Side-chain substitutions in a minibinder against a single-stranded DNA-binding protein

The target is the single-stranded DNA-binding protein from Demequina.

Target sequence: MNELQVTVVGWAATDVRLTVGKNGAAVASFRLASTPRYFDRARGEWVDGSTEWFTVRAFRGSAILIKQSVEKGQPVLVTGRMRTNLWESEKGPRTDLVIDATAVGHDLTRGFATFTRAVGDESMGEGDGTAAGEAIEAARGEAEEHGPGGEELDEPEDAEVEEPTLVR

Starting binder sequence: SDLFDEAKRLFSEIIAIMLRYRNVEFYREFFNLSDRFFGYYDKAAAGEPVSDADLEQLIAELKSVLARLRAANQ

Predicted starting complex, target first:
């Protein structure tokens, strides 16, 4: 496996937005800013490095949980696979750093959080009339506005992931 | 230089001061500007036009925040 596996701690620089991928599945995205700290031996002190910016994407059931849980300005920790997305601007090519997230959480070294278990809705597989189902339907309405140019929304290769069924 | 790149540099300068002085006074204004910036950026990535005037206005607001933040931490 030759994946770029990363863990990035930073802040949500935007609100979380839901879109609909080409196969109809929900995709959450937001921007993540991270400013690493380095020890400067010449000064004997810690200094801030350059701020790096990432596009975070999450798919299916985790997309809605992230939308409901993360707001702009909140400290977060993201782990997943990193890739580049190239696009052409009027001023030339631009490269975006994208993390296809396997987990997103609040950085509890920076604040307090309350957790509500998603599996309390009887089964992870249903979307009928639940709050999650309603949020997904609302997101579908918004996402139709943002399906330009046939850009393919990549999904994790493990389409048969068992995590939504961890009711045990 | 590119107006998107100039805006990103200003964001980085503001972040550095907010982190160094742990100054929370400007957080709401800052994050509203970052959300608006990435709205423009997403339009450009989708092939939609983004006016230089809109980006220049954003840059002017970022410069105002930076100046006020520096003055507040003198």
């Amino acid at each position: 496996m030759n994946e770029l596996q990363v863990t990035v701690v930073g802040w949500a620089a935007t609100d979380v937005r839901l879109t609909v991928g080409k196969n109809g599945a929900a995709v959450a995205s937001f921007r993540l800013a991270s400013t690493p700290r380095y020890f400067d031996r010449a000064r004997g002190e810690w200094v801030d490095g350059s701020t790096e910016w990432f596009t975070v994407r999450a798919f299916r059931g985790s997309a809605i949980l992230i939308k409901q849980s993360v707001e702009k300005g909140q400290p977060v920790l993201v782990t997943g696979r990193m890739r580049t997305n190239l696009w052409e601007s009027e001023k030339g090519p631009r490269t975006d750093l994208v993390i296809d997230a396997t987990a997103v959480g609040h950085d509890l070294t920076r604040g307090f959080a309350t957790f509500t278990r998603a599996v309390g809705d009887e089964s992870m597989g249903e979307g009928d009339g639940t709050a999650a189902g309603e949020a997904i339907e609302a997101a579908r309405g918004e996402a139709e506005e943002h399906g330009p140019g046939g850009e393919e929304l990549d999904e994790p290769e493990d389409a048969e992931v068992e995590e939504p069924t961890l009711v045990r | 230089s590119d107006l998107f790149d100039e805006a990103k540099r200003l964001f980085s300068e503001i972040i550095a001061i907010m982190l160094r002085y742990r100054n929370v006074e400007f957080y709401r204004e800052f994050f509203n500007l970052s959300d608006r910036f990435f709205g423009y950026y997403d339009k450009a990535a989708a092939g939609e036009p983004v006016s230089d005037a809109d980006l220049e206005q954003l840059i002017a607001e970022l410069k105002s925040v930076l100046a006020r933040l520096r003055a507040a931490n003198q």

All structures and outcomes here are computed predictions rather than measurements, and real binding may differ.

Problem. Binder residue D2, in a loop, rests against the target's K91 and forms a salt bridge with its R94. What does D2N do to the starting design?

Solution. Predicted affinity is lower, so the starting design remains the running best. N2 still meets K91 but loses R94, and the pose shifts. Binder I15 and L19 leave target W53 and T35, while binder F31 reaches target A13 and binder D35 pairs with target K72. Losing touch with R94 may loosen this end of the binder.

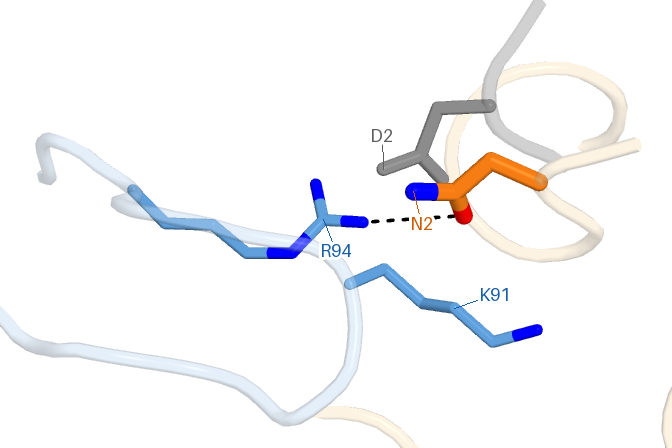
D2N beside target K91 and R94, with the old side chain in gray, the new one in orange and target residues in blue. Dashes in these pictures mark polar contacts in a single prediction; the text goes by what most predictions agree on, which may be fewer bonds.

Problem. D35, on binder helix 2, lies against target T14 and K72, pairs with target R17, and hydrogen bonds to the backbone of target D15, close to that residue's negative charge. How does D35Q fare?

Solution. This mutant ranks far lower and is dropped. It cannot be placed reliably on the target. The attraction to nearby basic residues probably outweighs any repulsion from D15, and a neutral amide gives up that attraction.

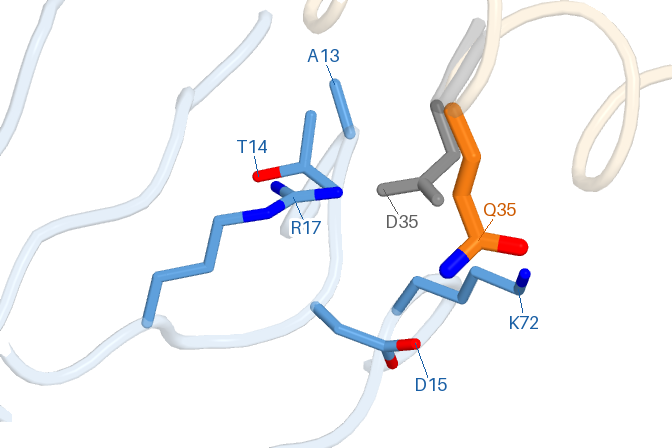
D35Q laid onto the earlier design's pose, with target A13, T14, D15, R17 and K72.

Problem. S34, also on binder helix 2, hydrogen bonds to the backbone of target A13. What follows from S34F?

Solution. Computed binding goes down sharply, and serine stays. The ring contacts target A13 and W53 but cannot make the hydrogen bond. Binder N32 loses its bond to target K72, and binder D35, though now paired with K72, lets go of target T14 and D15. The bulky ring seems to push neighboring polar contacts out of place.

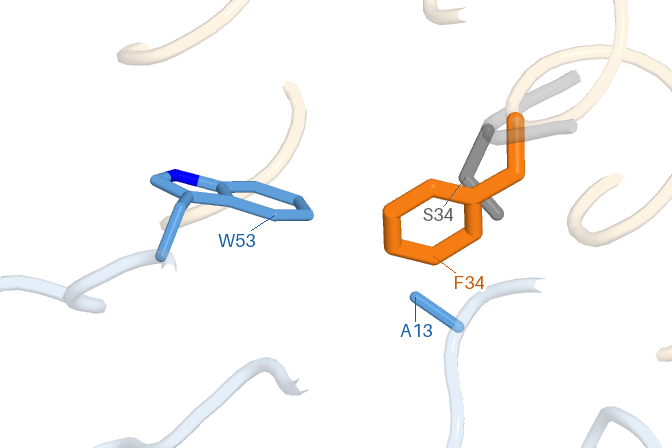
S34F with target A13 and W53.

Problem. A turn along the same helix, binder F38 sits against target T14, R31 and W53. Where does F38Q rank?

Solution. It scores far below the running best, with no dependable binding pose, and is discarded. A phenyl ring offers a broad, flat face to tryptophan and arginine, which a flexible, polar glutamine is unlikely to replace.

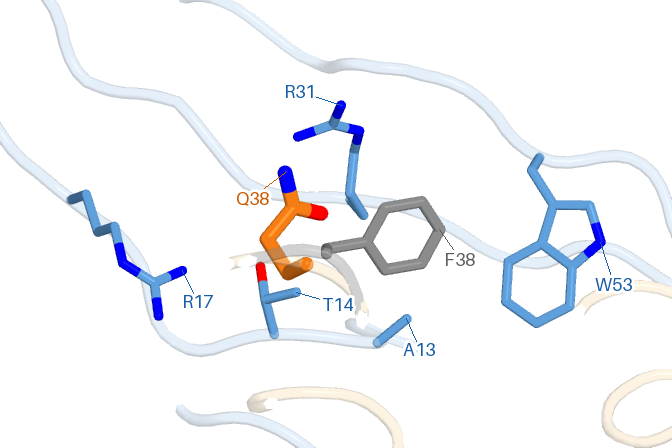
F38Q laid onto the earlier design's pose, with target T14, R31 and W53 among its neighbors.

Problem. Return to the binder's loop residue D2, which touches target K91 and pairs with target R94. What happens with D2Y?

Solution. Predicted affinity is about the same, so D2 is retained. Tyrosine lies against both K91 and R94, while binder Y41 loses contact with R94 and binder D35 gains a salt bridge to target K72. Set beside D2N, this suggests that either charge or aromatic packing can hold R94, whereas a short amide supplies neither.

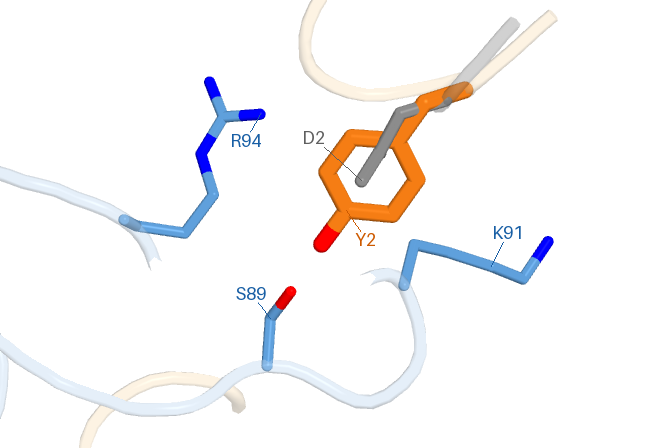
D2Y with target S89, K91 and R94.

Problem. L19, on binder helix 1, leans on target T35. What is the effect of L19M?

Solution. The substitution is expected to enhance affinity greatly, and this mutant becomes the running best. M19 now contacts target W11. Binder F31 gains target A12 and A13, and binder K8 meets target W53 as binder I15 leaves it. The longer, unbranched methionine plausibly reaches a tryptophan ring that leucine cannot, letting both helices settle against the target.

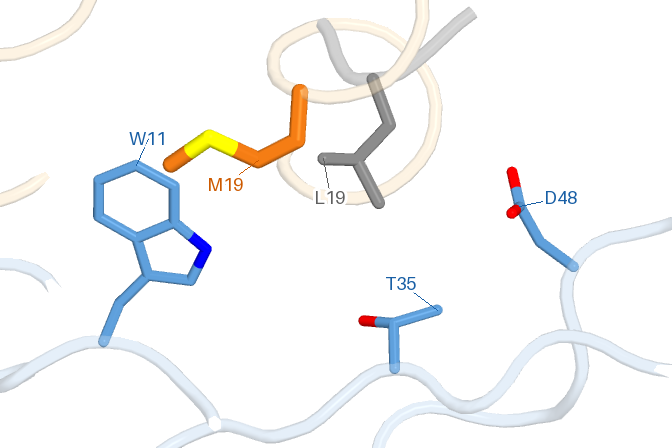
L19M with target W11, T35 and D48.

Problem. With M19 in place, consider F11 on binder helix 1, which rests on target W53. How does F11M compare?

Solution. Computed binding goes up, and the running best now carries both L19M and F11M. M11 keeps the W53 contact, while binder S34 loses packing against target A13 but remains hydrogen bonded to it. A flexible methionine may fit the indole ring more comfortably, although the contacts alone do not explain the gain.

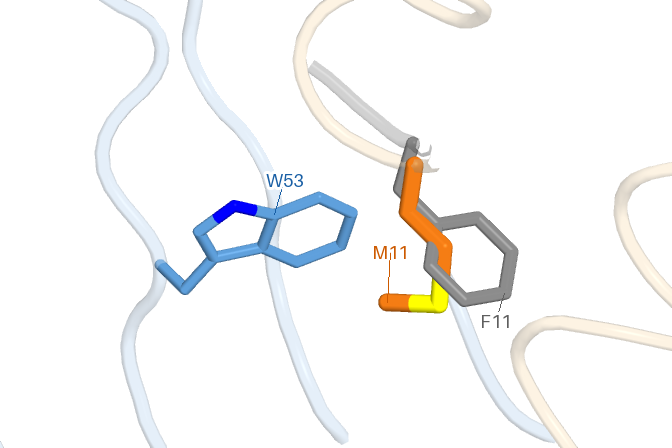
F11M with target W53.

Problem. A45, near the end of binder helix 2, touches target W87 and G149. What comes of A45M?

Solution. The ranking hardly moves, and alanine stays. M45 keeps both partners and extends to target G150. Alanine apparently already supplies the useful contact, and an added glycine offers little surface to bury.

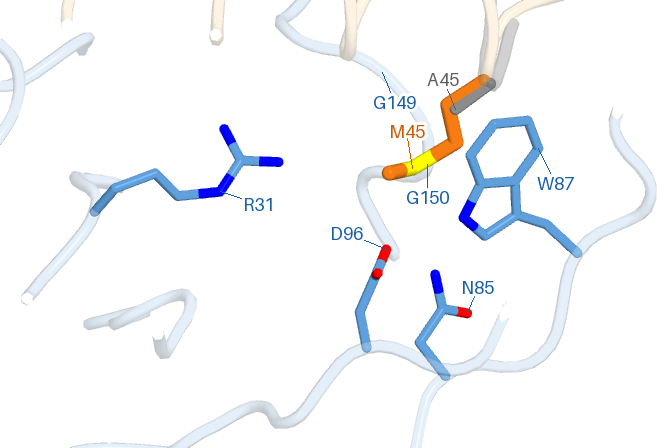
A45M among target residues including W87, G149 and G150.

Problem. D5, on binder helix 1, forms a salt bridge with target R94. What should we expect from D5W?

Solution. The mutant scores level with the running best and is not adopted. Tryptophan finds no lasting contact with the target. The salt bridge therefore looks dispensable, perhaps because binder D2 also pairs with R94.

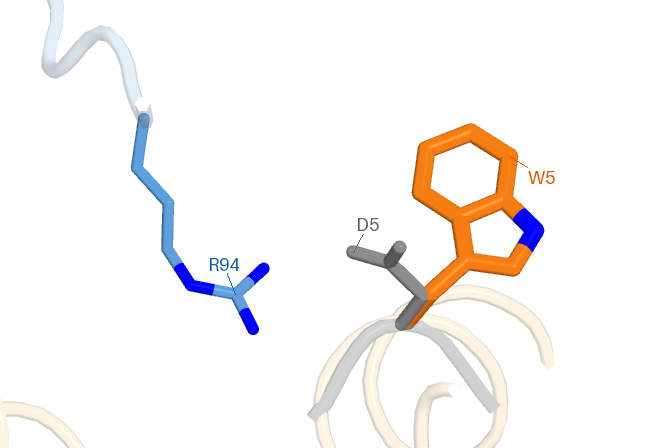
D5W with target R94.

Problem. K8, on binder helix 1, lies along target W53. Does K8H change the prediction?

Solution. Predicted affinity is essentially unchanged, and K8 remains. Histidine contacts W53 too. Either its ring or the hydrocarbon stretch of lysine seems able to cover this part of the tryptophan.

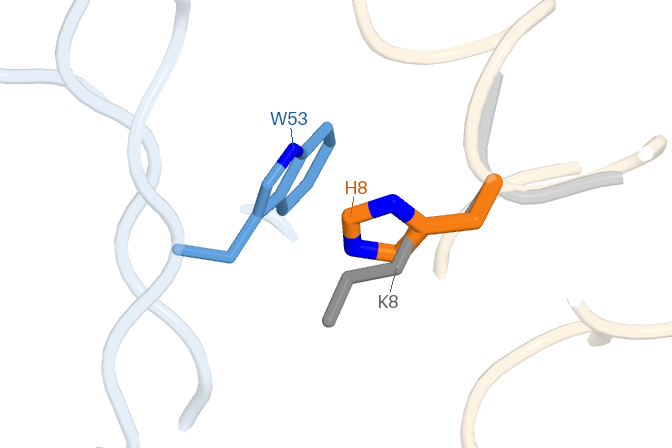
K8H with target W53.

Problem. F30, on binder helix 2, only grazes target W53. How does F30V rank?

Solution. It ranks about the same and is left aside. Valine has no persistent target contact, and binder I15 moves from target T51 to W53. The ring at position 30 probably contributes little to the interface.

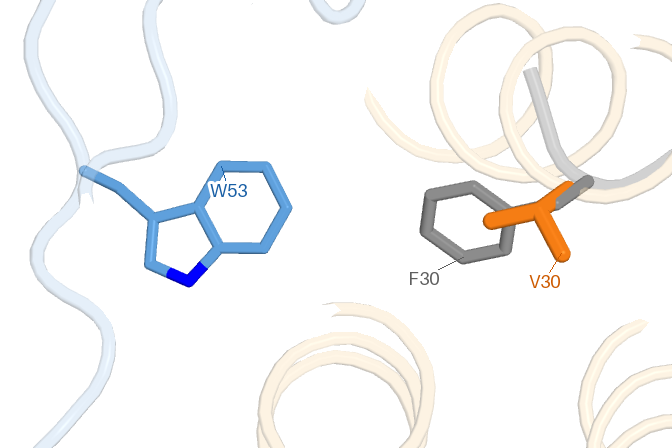
F30V with target W53.

Problem. S1, in the binder's opening loop, brushes target K91. What does S1N do?

Solution. Computed binding holds steady, so serine is kept. Asparagine makes no stable contact with the target. Chain ends are often mobile, which may explain why exchanging small polar residues matters so little here.

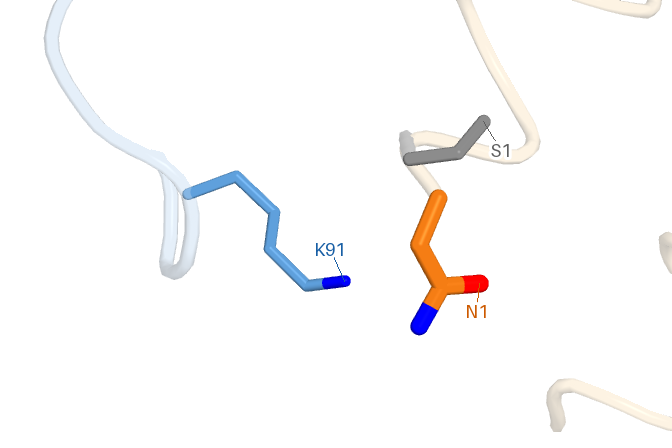
S1N with target K91.

Problem. Back on helix 1, binder D5 is still paired with target R94. What is the result of D5S?

Solution. No appreciable change in affinity is predicted, and the running best stands. Serine only skims R94. A large and a small replacement have each removed this salt bridge without evident cost, strengthening the inference that it is secondary.

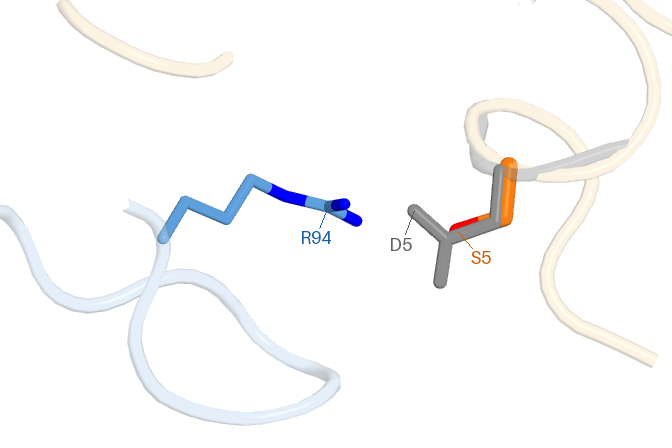
D5S with target R94.

Problem. N32, on binder helix 2, hydrogen bonds to target K72. Where does N32T land?

Solution. It scores alongside the running best, which keeps N32. The shorter threonine loses the bond and makes only glancing contact with K72. A hydrogen bond to a flexible lysine may be worth little when water can take its place.

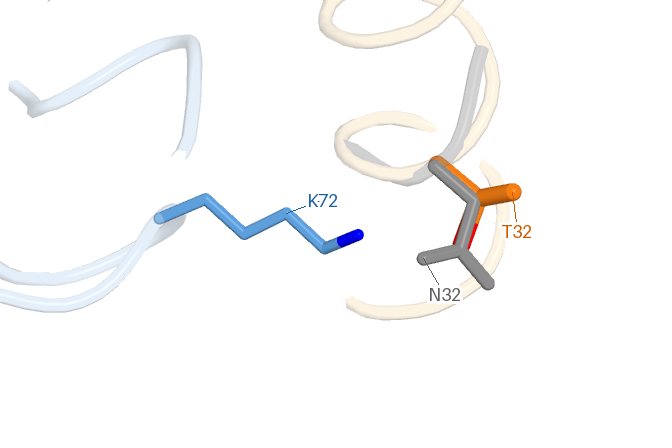
N32T with target K72.

Problem. D42, on binder helix 2, makes a salt bridge with target R31 and touches target P148. How does the design respond to D42H?

Solution. The substitution is expected to reduce affinity and is rejected. Histidine loses both contacts and merely brushes target R17. The likely cause is the missing negative charge opposite R31, an arginine that binder F38 also contacts.

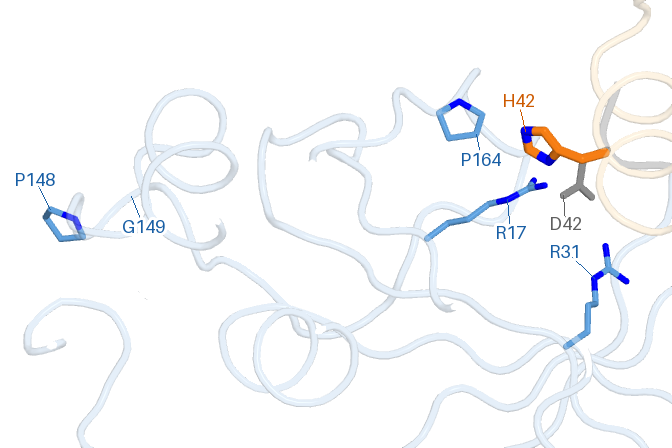
D42H with target R17, R31, P148, G149 and P164.

Problem. Take binder A45 again, on helix 2 against target W87 and G149. What about A45L?

Solution. Predicted affinity stays much as it was, and A45 is retained. Leucine holds W87 but not G149. Since alanine, methionine and leucine all reach W87 and rank alike, extra bulk appears tolerated but unrewarded.

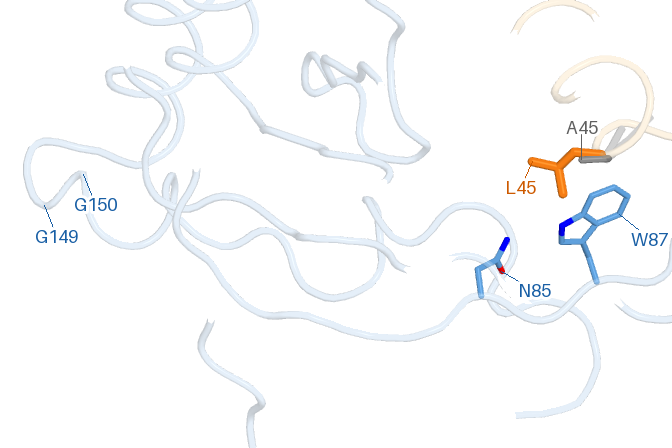
A45L with target N85, W87, G149 and G150.

Problem. The neighboring A46 on binder helix 2 has no consistent contact with the target. What does A46L bring?

Solution. The mutant ranks neither clearly higher nor lower and is not carried forward. Leucine also finds no partner, and binder D42 loses its contact with target P148. Position 46 seems to lie outside the working interface, and the P148 contact looks minor.

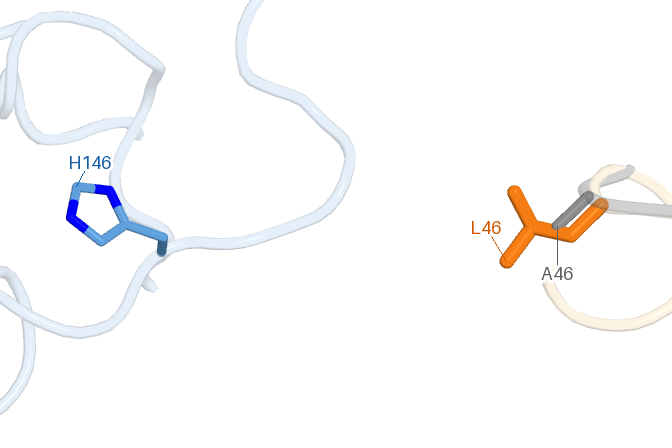
A46L with target H146.

Problem. In the running best, D35 on binder helix 2 lies against target T14 and K72, forms a salt bridge with K72, and hydrogen bonds to the backbone of the like-charged target D15. How does D35E compare?

Solution. Computed binding is about equal, so aspartate stays. Glutamate preserves the salt bridge, the backbone bond and the T14 contact, still near D15's charge. It loses packing against K72, and binder F31 leaves target W11. Together with D35Q, this suggests that negative charge matters here more than length.

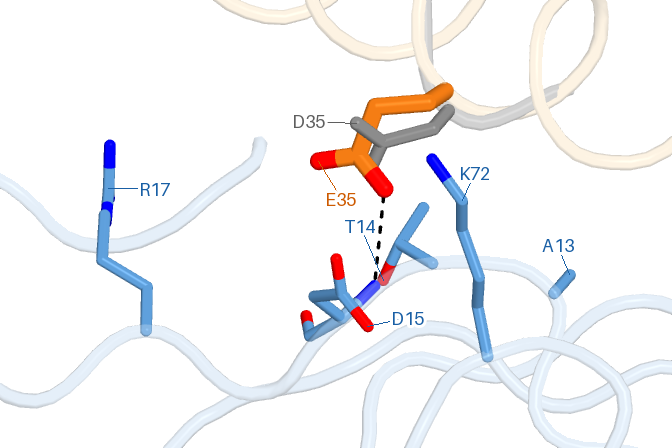
D35E with target A13, T14, D15, R17 and K72.

The overall best design carries L19M and F11M. It ranks far higher than the start, and its interface is predicted with confidence.

Final binder sequence: SDLFDEAKRLMSEIIAIMMRYRNVEFYREFFNLSDRFFGYYDKAAAGEPVSDADLEQLIAELKSVLARLRAANQ

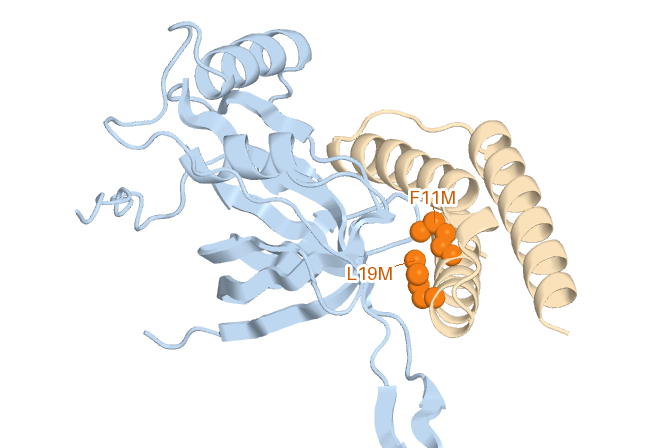
The whole final complex, with the target in pale blue, the binder in pale orange and the side chains from F11M and L19M as orange spheres.

What does this target want from a binder? The predictions favor nonpolar side chains against its tryptophans. On binder helix 1, that means methionine at 19 for target W11 and methionine at 11 for target W53. On helix 2, they favor the aromatic F38 against target T14, R31 and W53. Binder F31 and Y41 also cover target W11 and W87, respectively, though no mutant tests them.

Among polar contacts, the predictions favor an acid of either length at binder position 35, aspartate at 42 opposite target R31, and a small serine at 34 bonded to the backbone of target A13. Binder position 2 does best with a residue that reaches target R94, whether aspartate or tyrosine. Binder positions 1, 5, 8, 30, 32, 45 and 46 accept the substitutions tried without clear gain or loss. The changes to avoid, by these predictions, are a neutral amide at 2 or 35, histidine at 42, a bulky ring at 34, and glutamine in place of the ring at 38.